The target is a plasmid stabilization protein from Asticcacaulis, or possibly one domain of it: MMVFITRQALADLEDIADFIAQDSPVQAVRFALELKGFCLGLGDRPRGYAQIEGLGEFRRAPYGNYSVFYRLAGADLRISRILHSARLVNADILTD

The starting binder is a nanobody (VHH): QVQLVESGGGLVQAGGSLRLSCAASRRISSFRAMAWFRQAPGKEREFVAKIRVLFGTETYGDSVKGRFTISRDKGKNTVYLQMDSLKPEDTAVYYCAAVEGGRAGTSASDYDYWGQGTQVTVSS

The site is helical. The target's Glu14, Asp15 and Asp18 form an acidic patch, while Leu10, Leu13, Val29, Ala32 and Leu33 offer a nonpolar surface bordered by Lys36. The binder starts with Arg32 of its CDR1 loop and Arg52 of CDR2 facing the acids, and Leu54, Phe55 and Thr57 of CDR2 lying against the helices. Numbering is sequential along each chain, without an antibody scheme.

Every structure and binding effect described here is a computational prediction, not a measurement. Each trial mutates the binder and is compared with the parent sequence, the best design up to that point.

## Trial 1: Arg32Tyr

What happens when Arg32Tyr puts an aromatic ring in CDR1?

Prediction: The modelled interface deteriorates sharply, and the mutation is dropped. The binder's Arg32 forms salt bridges with the target's Glu14 and Asp18 and a hydrogen bond to the Glu14 backbone. With tyrosine, no reliable binding arrangement emerges. A neutral ring probably cannot replace a positive charge between these acids.

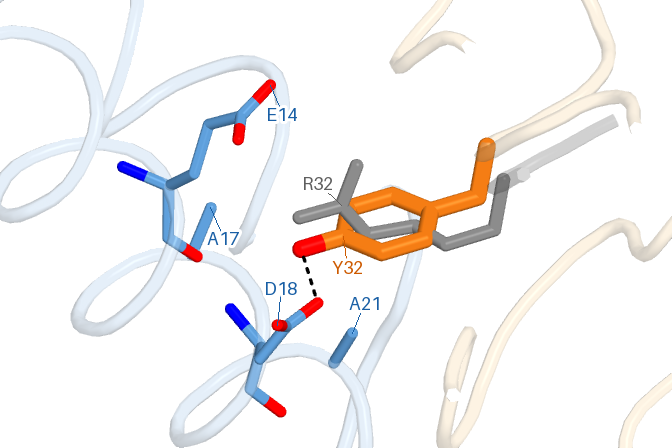
Arg32Tyr, with the old side chain in gray, the new one in orange, and the target's Glu14, Ala17, Asp18 and Ala21 in blue. Only one of the repeated predictions is pictured each time, with dashes for its possible hydrogen bonds; only those that persist from model to model count as bonds in the text.

## Trial 2: Ser29Asp

How does the binder respond to a negative charge from Ser29Asp?

Prediction: Predicted affinity is essentially unchanged, so the parent sequence stays. Neither serine nor aspartate at this CDR1 position makes lasting contact with the target, which may be why the charge is tolerated. The binder's Arg32 gains packing against the target's Ala21, without evident benefit.

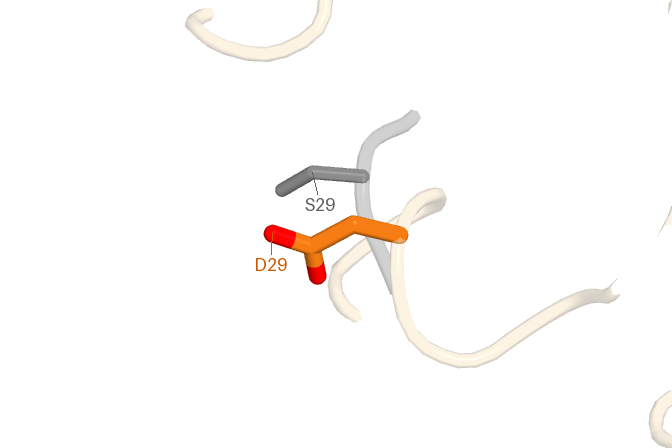
Ser29Asp, with no target residue near enough to be drawn.

## Trial 3: Phe31Leu

What comes of Phe31Leu, which exchanges a CDR1 ring for a branched side chain?

Prediction: Predicted affinity increases, and Leu31 joins the parent sequence. Neither residue consistently touches the target, but in CDR3 the backbone of the binder's Ala104 gains a hydrogen bond to the target's Asp18. The effect seems indirect, perhaps a change in how the loops settle together.

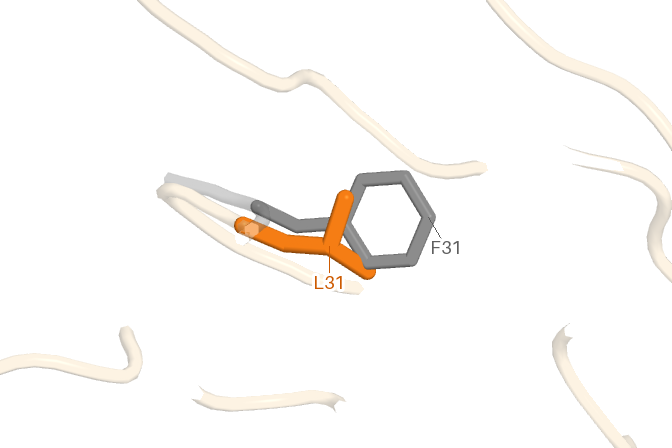
Phe31Leu, with no target residue within drawing range.

## Trial 4: Gly102Gln

What does Gly102Gln do by adding a side chain in CDR3?

Prediction: There is a large decrease in predicted affinity, and glycine stays. Gly102 grazes the target's Asp18, Ala21 and Pro25, whereas glutamine brushes only Asp18. Elsewhere, the binder's Arg32 loses its hydrogen bond to the target's Glu14 backbone, Leu54 comes off the target's Leu33, and Thr57 stops packing against Glu14. Such scattered losses suggest that glycine's small size or backbone freedom helps the whole binder seat itself.

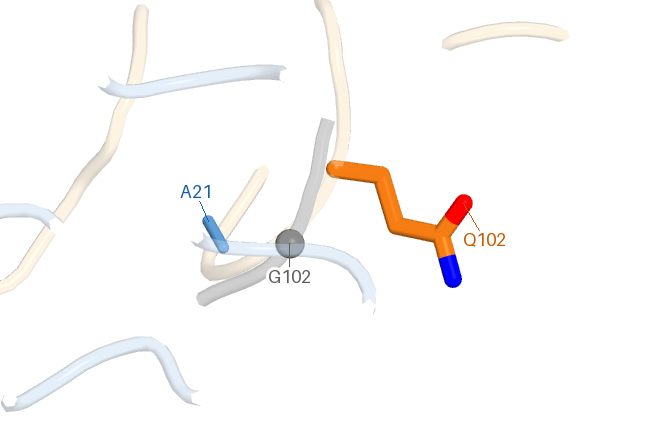
Gly102Gln beside the target's Ala21.

## Trial 5: Arg32Lys

How does Arg32Lys, an exchange of one positive residue for another, fare?

Prediction: The modelled interface deteriorates greatly, so arginine remains. Lysine packs and pairs with the target's Asp18 but loses both the salt bridge and the backbone hydrogen bond with Glu14. The binder's Thr57 gains a hydrogen bond to Glu14 while leaving the target's Leu10, and the binder's Ala104 loses its bond to Asp18. Arginine's broad guanidinium group can engage several partners at once, which lysine's single amine apparently cannot manage here.

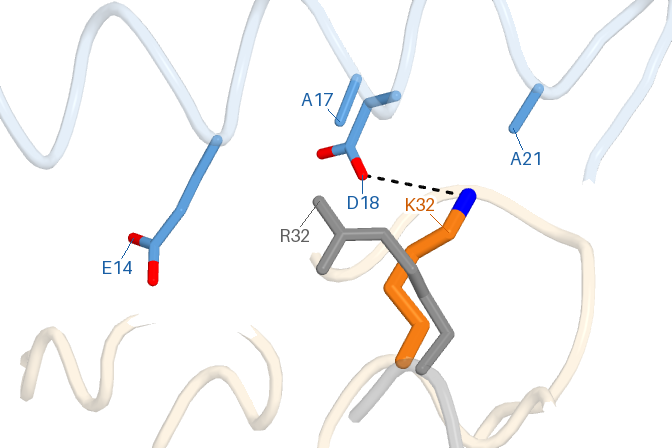
Arg32Lys with the target's Glu14, Ala17, Asp18 and Ala21.

## Trial 6: Glu100Val

What follows when Glu100Val removes a charge from CDR3?

Prediction: Predicted affinity increases, and Val100 is carried forward alongside Leu31. Neither side chain has a stable contact with the target, so the contacts do not explain the gain. Less negative charge on a binder approaching an acidic patch is one possibility, and a better supported loop is another.

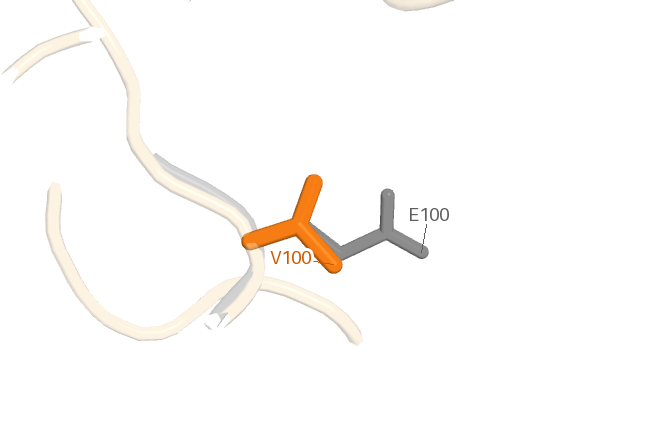
Glu100Val, with no target residue close enough to show.

## Trial 7: Val53Phe

What is the effect of a bulkier CDR2 residue, as in Val53Phe?

Prediction: The modelled interface improves, and the parent sequence now holds Phe31Leu + Glu100Val + Val53Phe. Like valine, phenylalanine only skims the target's Glu14, but the binder's Thr57 gains a hydrogen bond to that residue. The ring may help by shaping CDR2, since it adds little contact itself.

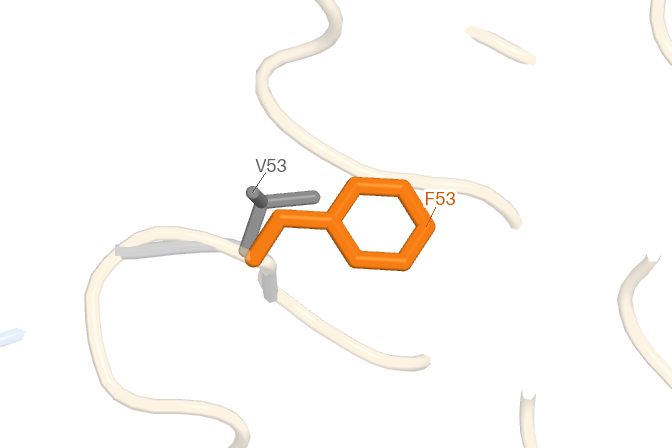
Val53Phe, with no target residue near enough to appear.

## Trial 8: Phe55Leu

Where does Phe55Leu, a smaller hydrophobic residue in CDR2, leave the design?

Prediction: Predicted affinity decreases, and phenylalanine is kept. The binder's Phe55 lies against the target's Leu10, Leu13, Glu14, Ala32, Leu33 and Lys36. Leucine preserves the backbone hydrogen bond to Glu14 but packs only against Leu13 and Glu14. It appears too small to span this largely nonpolar surface.

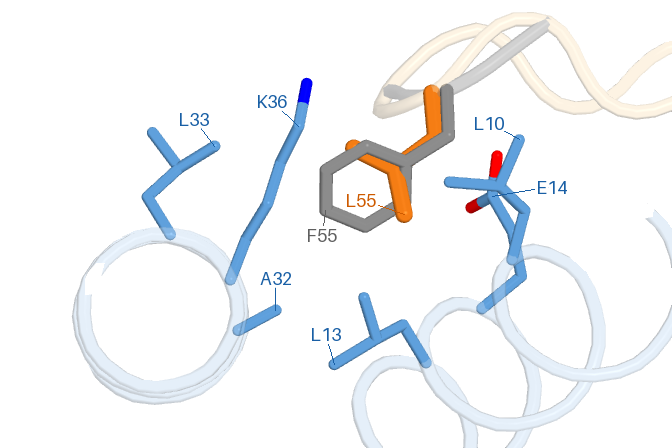
Phe55Leu among the target's Leu10, Leu13, Glu14, Ala32, Leu33 and Lys36.

## Trial 9: Phe55Tyr

What if that ring carries a hydroxyl, through Phe55Tyr?

Prediction: The modelled interface deteriorates, and the parent sequence stands. Tyrosine keeps most of the ring's contacts and adds a hydrogen bond to the backbone of the target's Ala32. However, it loses the target's Leu33, while the binder's Leu54 comes away from both Val29 and Leu33. Accommodating the hydroxyl probably shifts the loop, costing more in packing than the new bond returns.

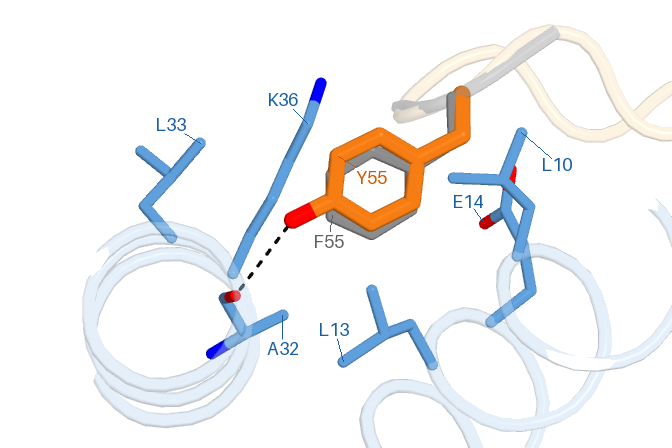
Phe55Tyr among the target's Leu10, Leu13, Glu14, Ala32, Leu33 and Lys36.

## Trial 10: Leu54Val

What results from shortening the neighboring side chain with Leu54Val?

Prediction: Predicted affinity decreases steeply, and leucine stays. The binder's Leu54 rests on the target's Val29 and Leu33, but valine retains only Leu33. Although both side chains are nonpolar, covering the pair seems to require leucine's reach and shape.

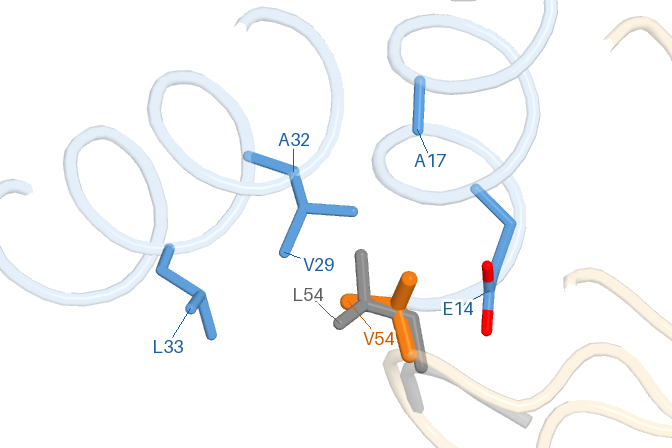
Leu54Val with the target's Glu14, Ala17, Val29, Ala32 and Leu33.

## Trial 11: Arg32Lys

How does Arg32Lys behave now that the parent sequence contains Val100 and Phe53?

Prediction: Again the modelled interface deteriorates severely, and the mutation is discarded. Lysine holds the target's Asp18 but gives up arginine's bonds to Glu14. The binder's Thr57 gains a backbone hydrogen bond to Glu14, while Leu54 loses the target's Leu33 and Ala104 loses Asp18. Seeing this in both backgrounds strengthens the inference that charge alone is insufficient here.

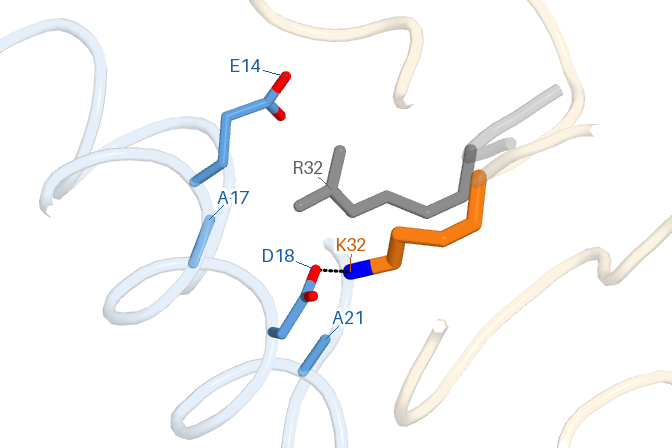
Arg32Lys in this parent sequence, with the target's Glu14, Ala17, Asp18 and Ala21.

## Trial 12: Thr57Phe

What does a ring at this CDR2 position bring, with Thr57Phe?

Prediction: Predicted affinity decreases, so threonine remains. The binder's Thr57 packs against the target's Leu10 and Glu14 and hydrogen bonds to Glu14. Phenylalanine extends the packing to the target's Arg7 and Ala11 but has no hydrogen bond to Glu14. Wider coverage by a rigid ring seems not to repay the missing polar link.

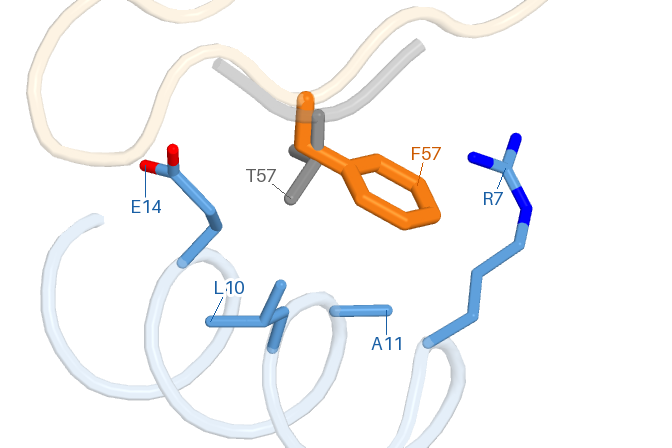
Thr57Phe with the target's Arg7, Leu10, Ala11 and Glu14.

## Trial 13: Leu54Tyr

How does the site take a larger, aromatic residue from Leu54Tyr?

Prediction: The modelled interface deteriorates, and the mutation is left behind. Tyrosine keeps the target's Val29 and reaches Ala17, but loses Leu33. Valine and tyrosine each abandon a different one of leucine's partners, suggesting that this binder position needs to cover Val29 and Leu33 together.

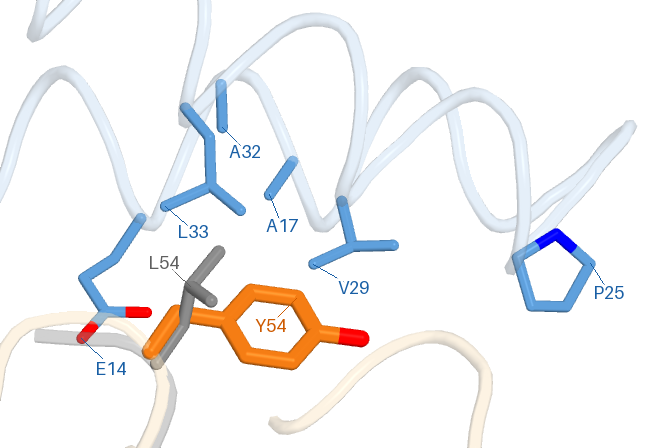
Leu54Tyr with the target's Glu14, Ala17, Pro25, Val29, Ala32 and Leu33.

## Trial 14: Arg52Leu

What happens when Arg52Leu makes this CDR2 position nonpolar?

Prediction: Predicted affinity decreases drastically, and arginine is retained. The binder's Arg52 lies along the target's Glu14 and forms salt bridges with Asp15 and Asp18. The leucine variant cannot be placed on the target with confidence, plausibly because those acids are left without this charged partner.

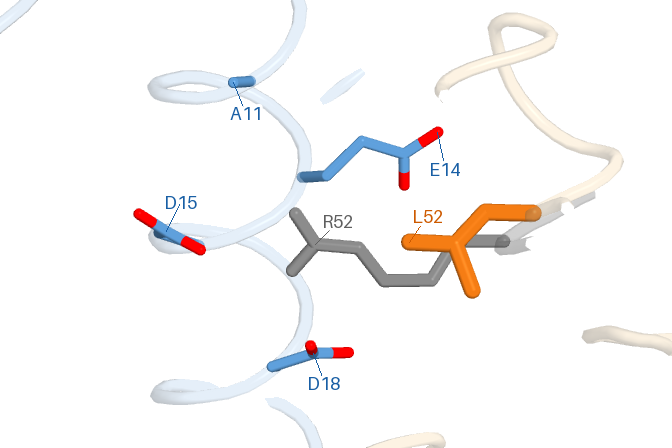
Arg52Leu with the target's Ala11, Glu14, Asp15 and Asp18.

## Trial 15: Thr57Met

What difference does the long, flexible side chain of Thr57Met make?

Prediction: Predicted affinity holds about level, and the parent sequence keeps threonine. Like phenylalanine, methionine packs against the target's Arg7, Leu10, Ala11 and Glu14, but here the residue also hydrogen bonds to Glu14 through its backbone. That bond may stand in for threonine's, which would explain why methionine is tolerated and the ring is not.

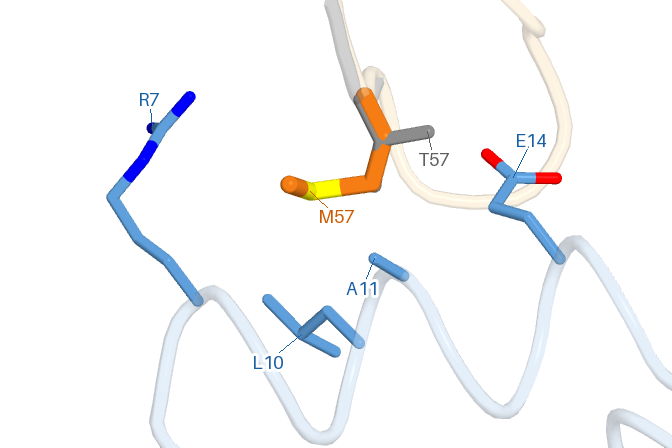
Thr57Met with the target's Arg7, Leu10, Ala11 and Glu14.

## Trial 16: Ala104Tyr

What comes of enlarging a CDR3 residue with Ala104Tyr?

Prediction: The modelled interface deteriorates markedly, so alanine stays. Its backbone hydrogen bond to the target's Asp18 gives way to packing by tyrosine. The binder's Arg52 gains a salt bridge with the target's Glu14, but Arg32 loses both its salt bridge and its backbone bond there, and Leu54 leaves the target's Leu33. The bulk likely disturbs the polar network around the acids.

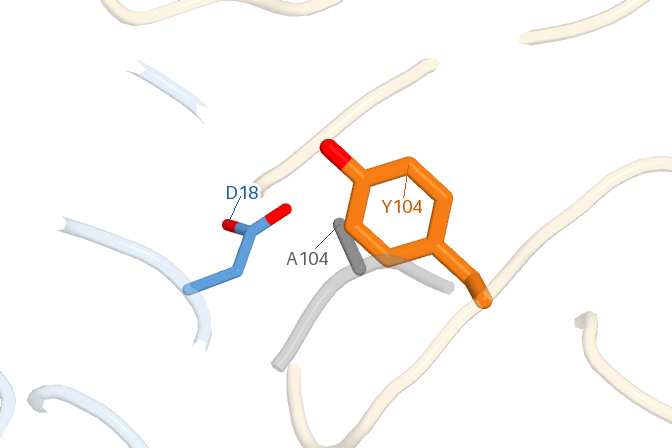
Ala104Tyr beside the target's Asp18.

## Trial 17: Arg52Ile

How does Arg52Ile, with its branch close to the backbone, compare?

Prediction: A large decrease in predicted affinity keeps the parent sequence in place. As with leucine, no dependable model of the complex results. Neither hydrophobic shape can reproduce arginine's salt bridges to the target's Asp15 and Asp18, which points to the lost charge as a likely cause.

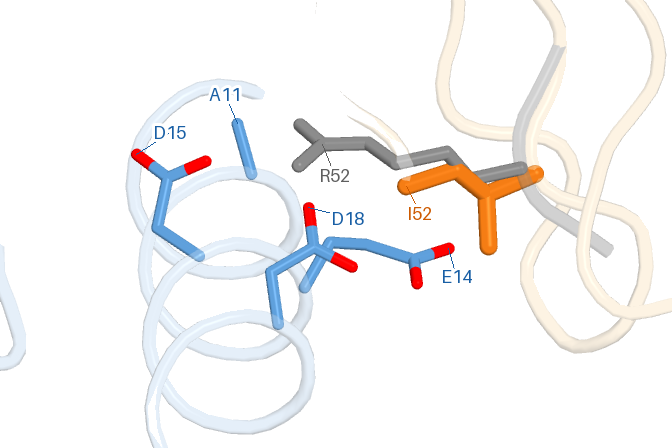
Arg52Ile laid onto the parent sequence's pose, with the target's Ala11, Glu14, Asp15 and Asp18.

## Trial 18: Arg52Thr

What does a small polar residue do there, with Arg52Thr?

Prediction: The modelled interface deteriorates substantially, and arginine stays. Threonine packs against the target's Glu14 and hydrogen bonds to it, but the salt bridges to Asp15 and Asp18 vanish. The binder's Arg32 and Phe55 lose their hydrogen bonds with Glu14, and Phe55 slips off the target's Leu33. A short, neutral side chain appears unable to replace arginine's charge and reach.

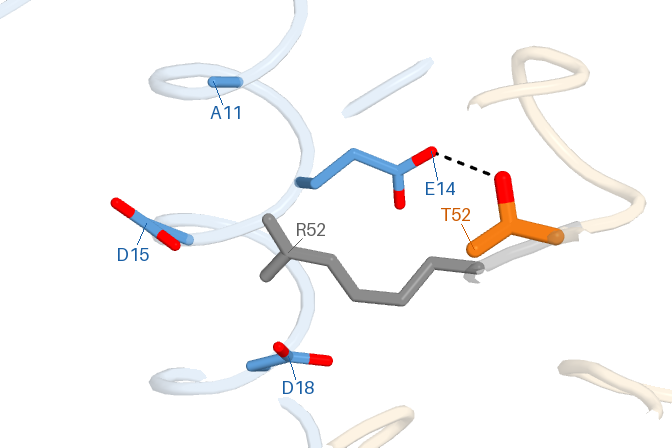
Arg52Thr with the target's Ala11, Glu14, Asp15 and Asp18.

## The resulting design and what the target favors

The best design overall carries Phe31Leu + Val53Phe + Glu100Val: QVQLVESGGGLVQAGGSLRLSCAASRRISSLRAMAWFRQAPGKEREFVAKIRFLFGTETYGDSVKGRFTISRDKGKNTVYLQMDSLKPEDTAVYYCAAVVGGRAGTSASDYDYWGQGTQVTVSS

Its interface is confidently modelled, and its predicted affinity is far higher than that of the starting binder. Along with the original arginine and hydrophobic contacts, the backbones of the binder's Gly56 and Ala104 hydrogen bond to the target's Glu14 and Asp18, respectively. The binder's Arg103 packs against the target's Asp18 and Gln22.

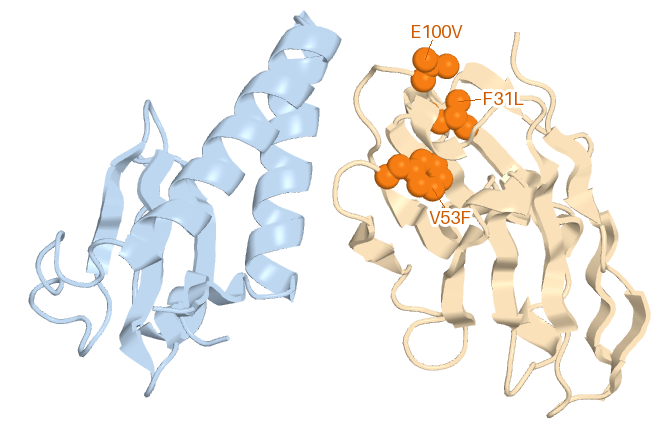
The whole final complex, with the target in pale blue, the binder in pale orange, and side chains that differ from the start as orange spheres.

Against the target's acidic Glu14, Asp15 and Asp18, the predictions favor arginine at binder positions 32 and 52. They argue against lysine or tyrosine at 32, and against the neutral replacements tried at 52, whether nonpolar or polar.

On the nonpolar surface, they favor a close fit: the binder's Leu54 across the target's Val29 and Leu33, and Phe55 spanning the target from Leu10 and Leu13 to Ala32, Leu33 and Lys36. Both smaller side chains and tyrosine lower predicted affinity at these positions. Binder position 57 accepts threonine or methionine, each with a hydrogen bond to the target's Glu14, but disfavors phenylalanine. In CDR3, added bulk at Gly102 or Ala104 is best avoided.

The predicted gains come from the binder's Leu31, Phe53 and Val100, which have little or no contact with the target. The predictions therefore favor preserving the residues that carry the interface and adjusting the loop positions around them.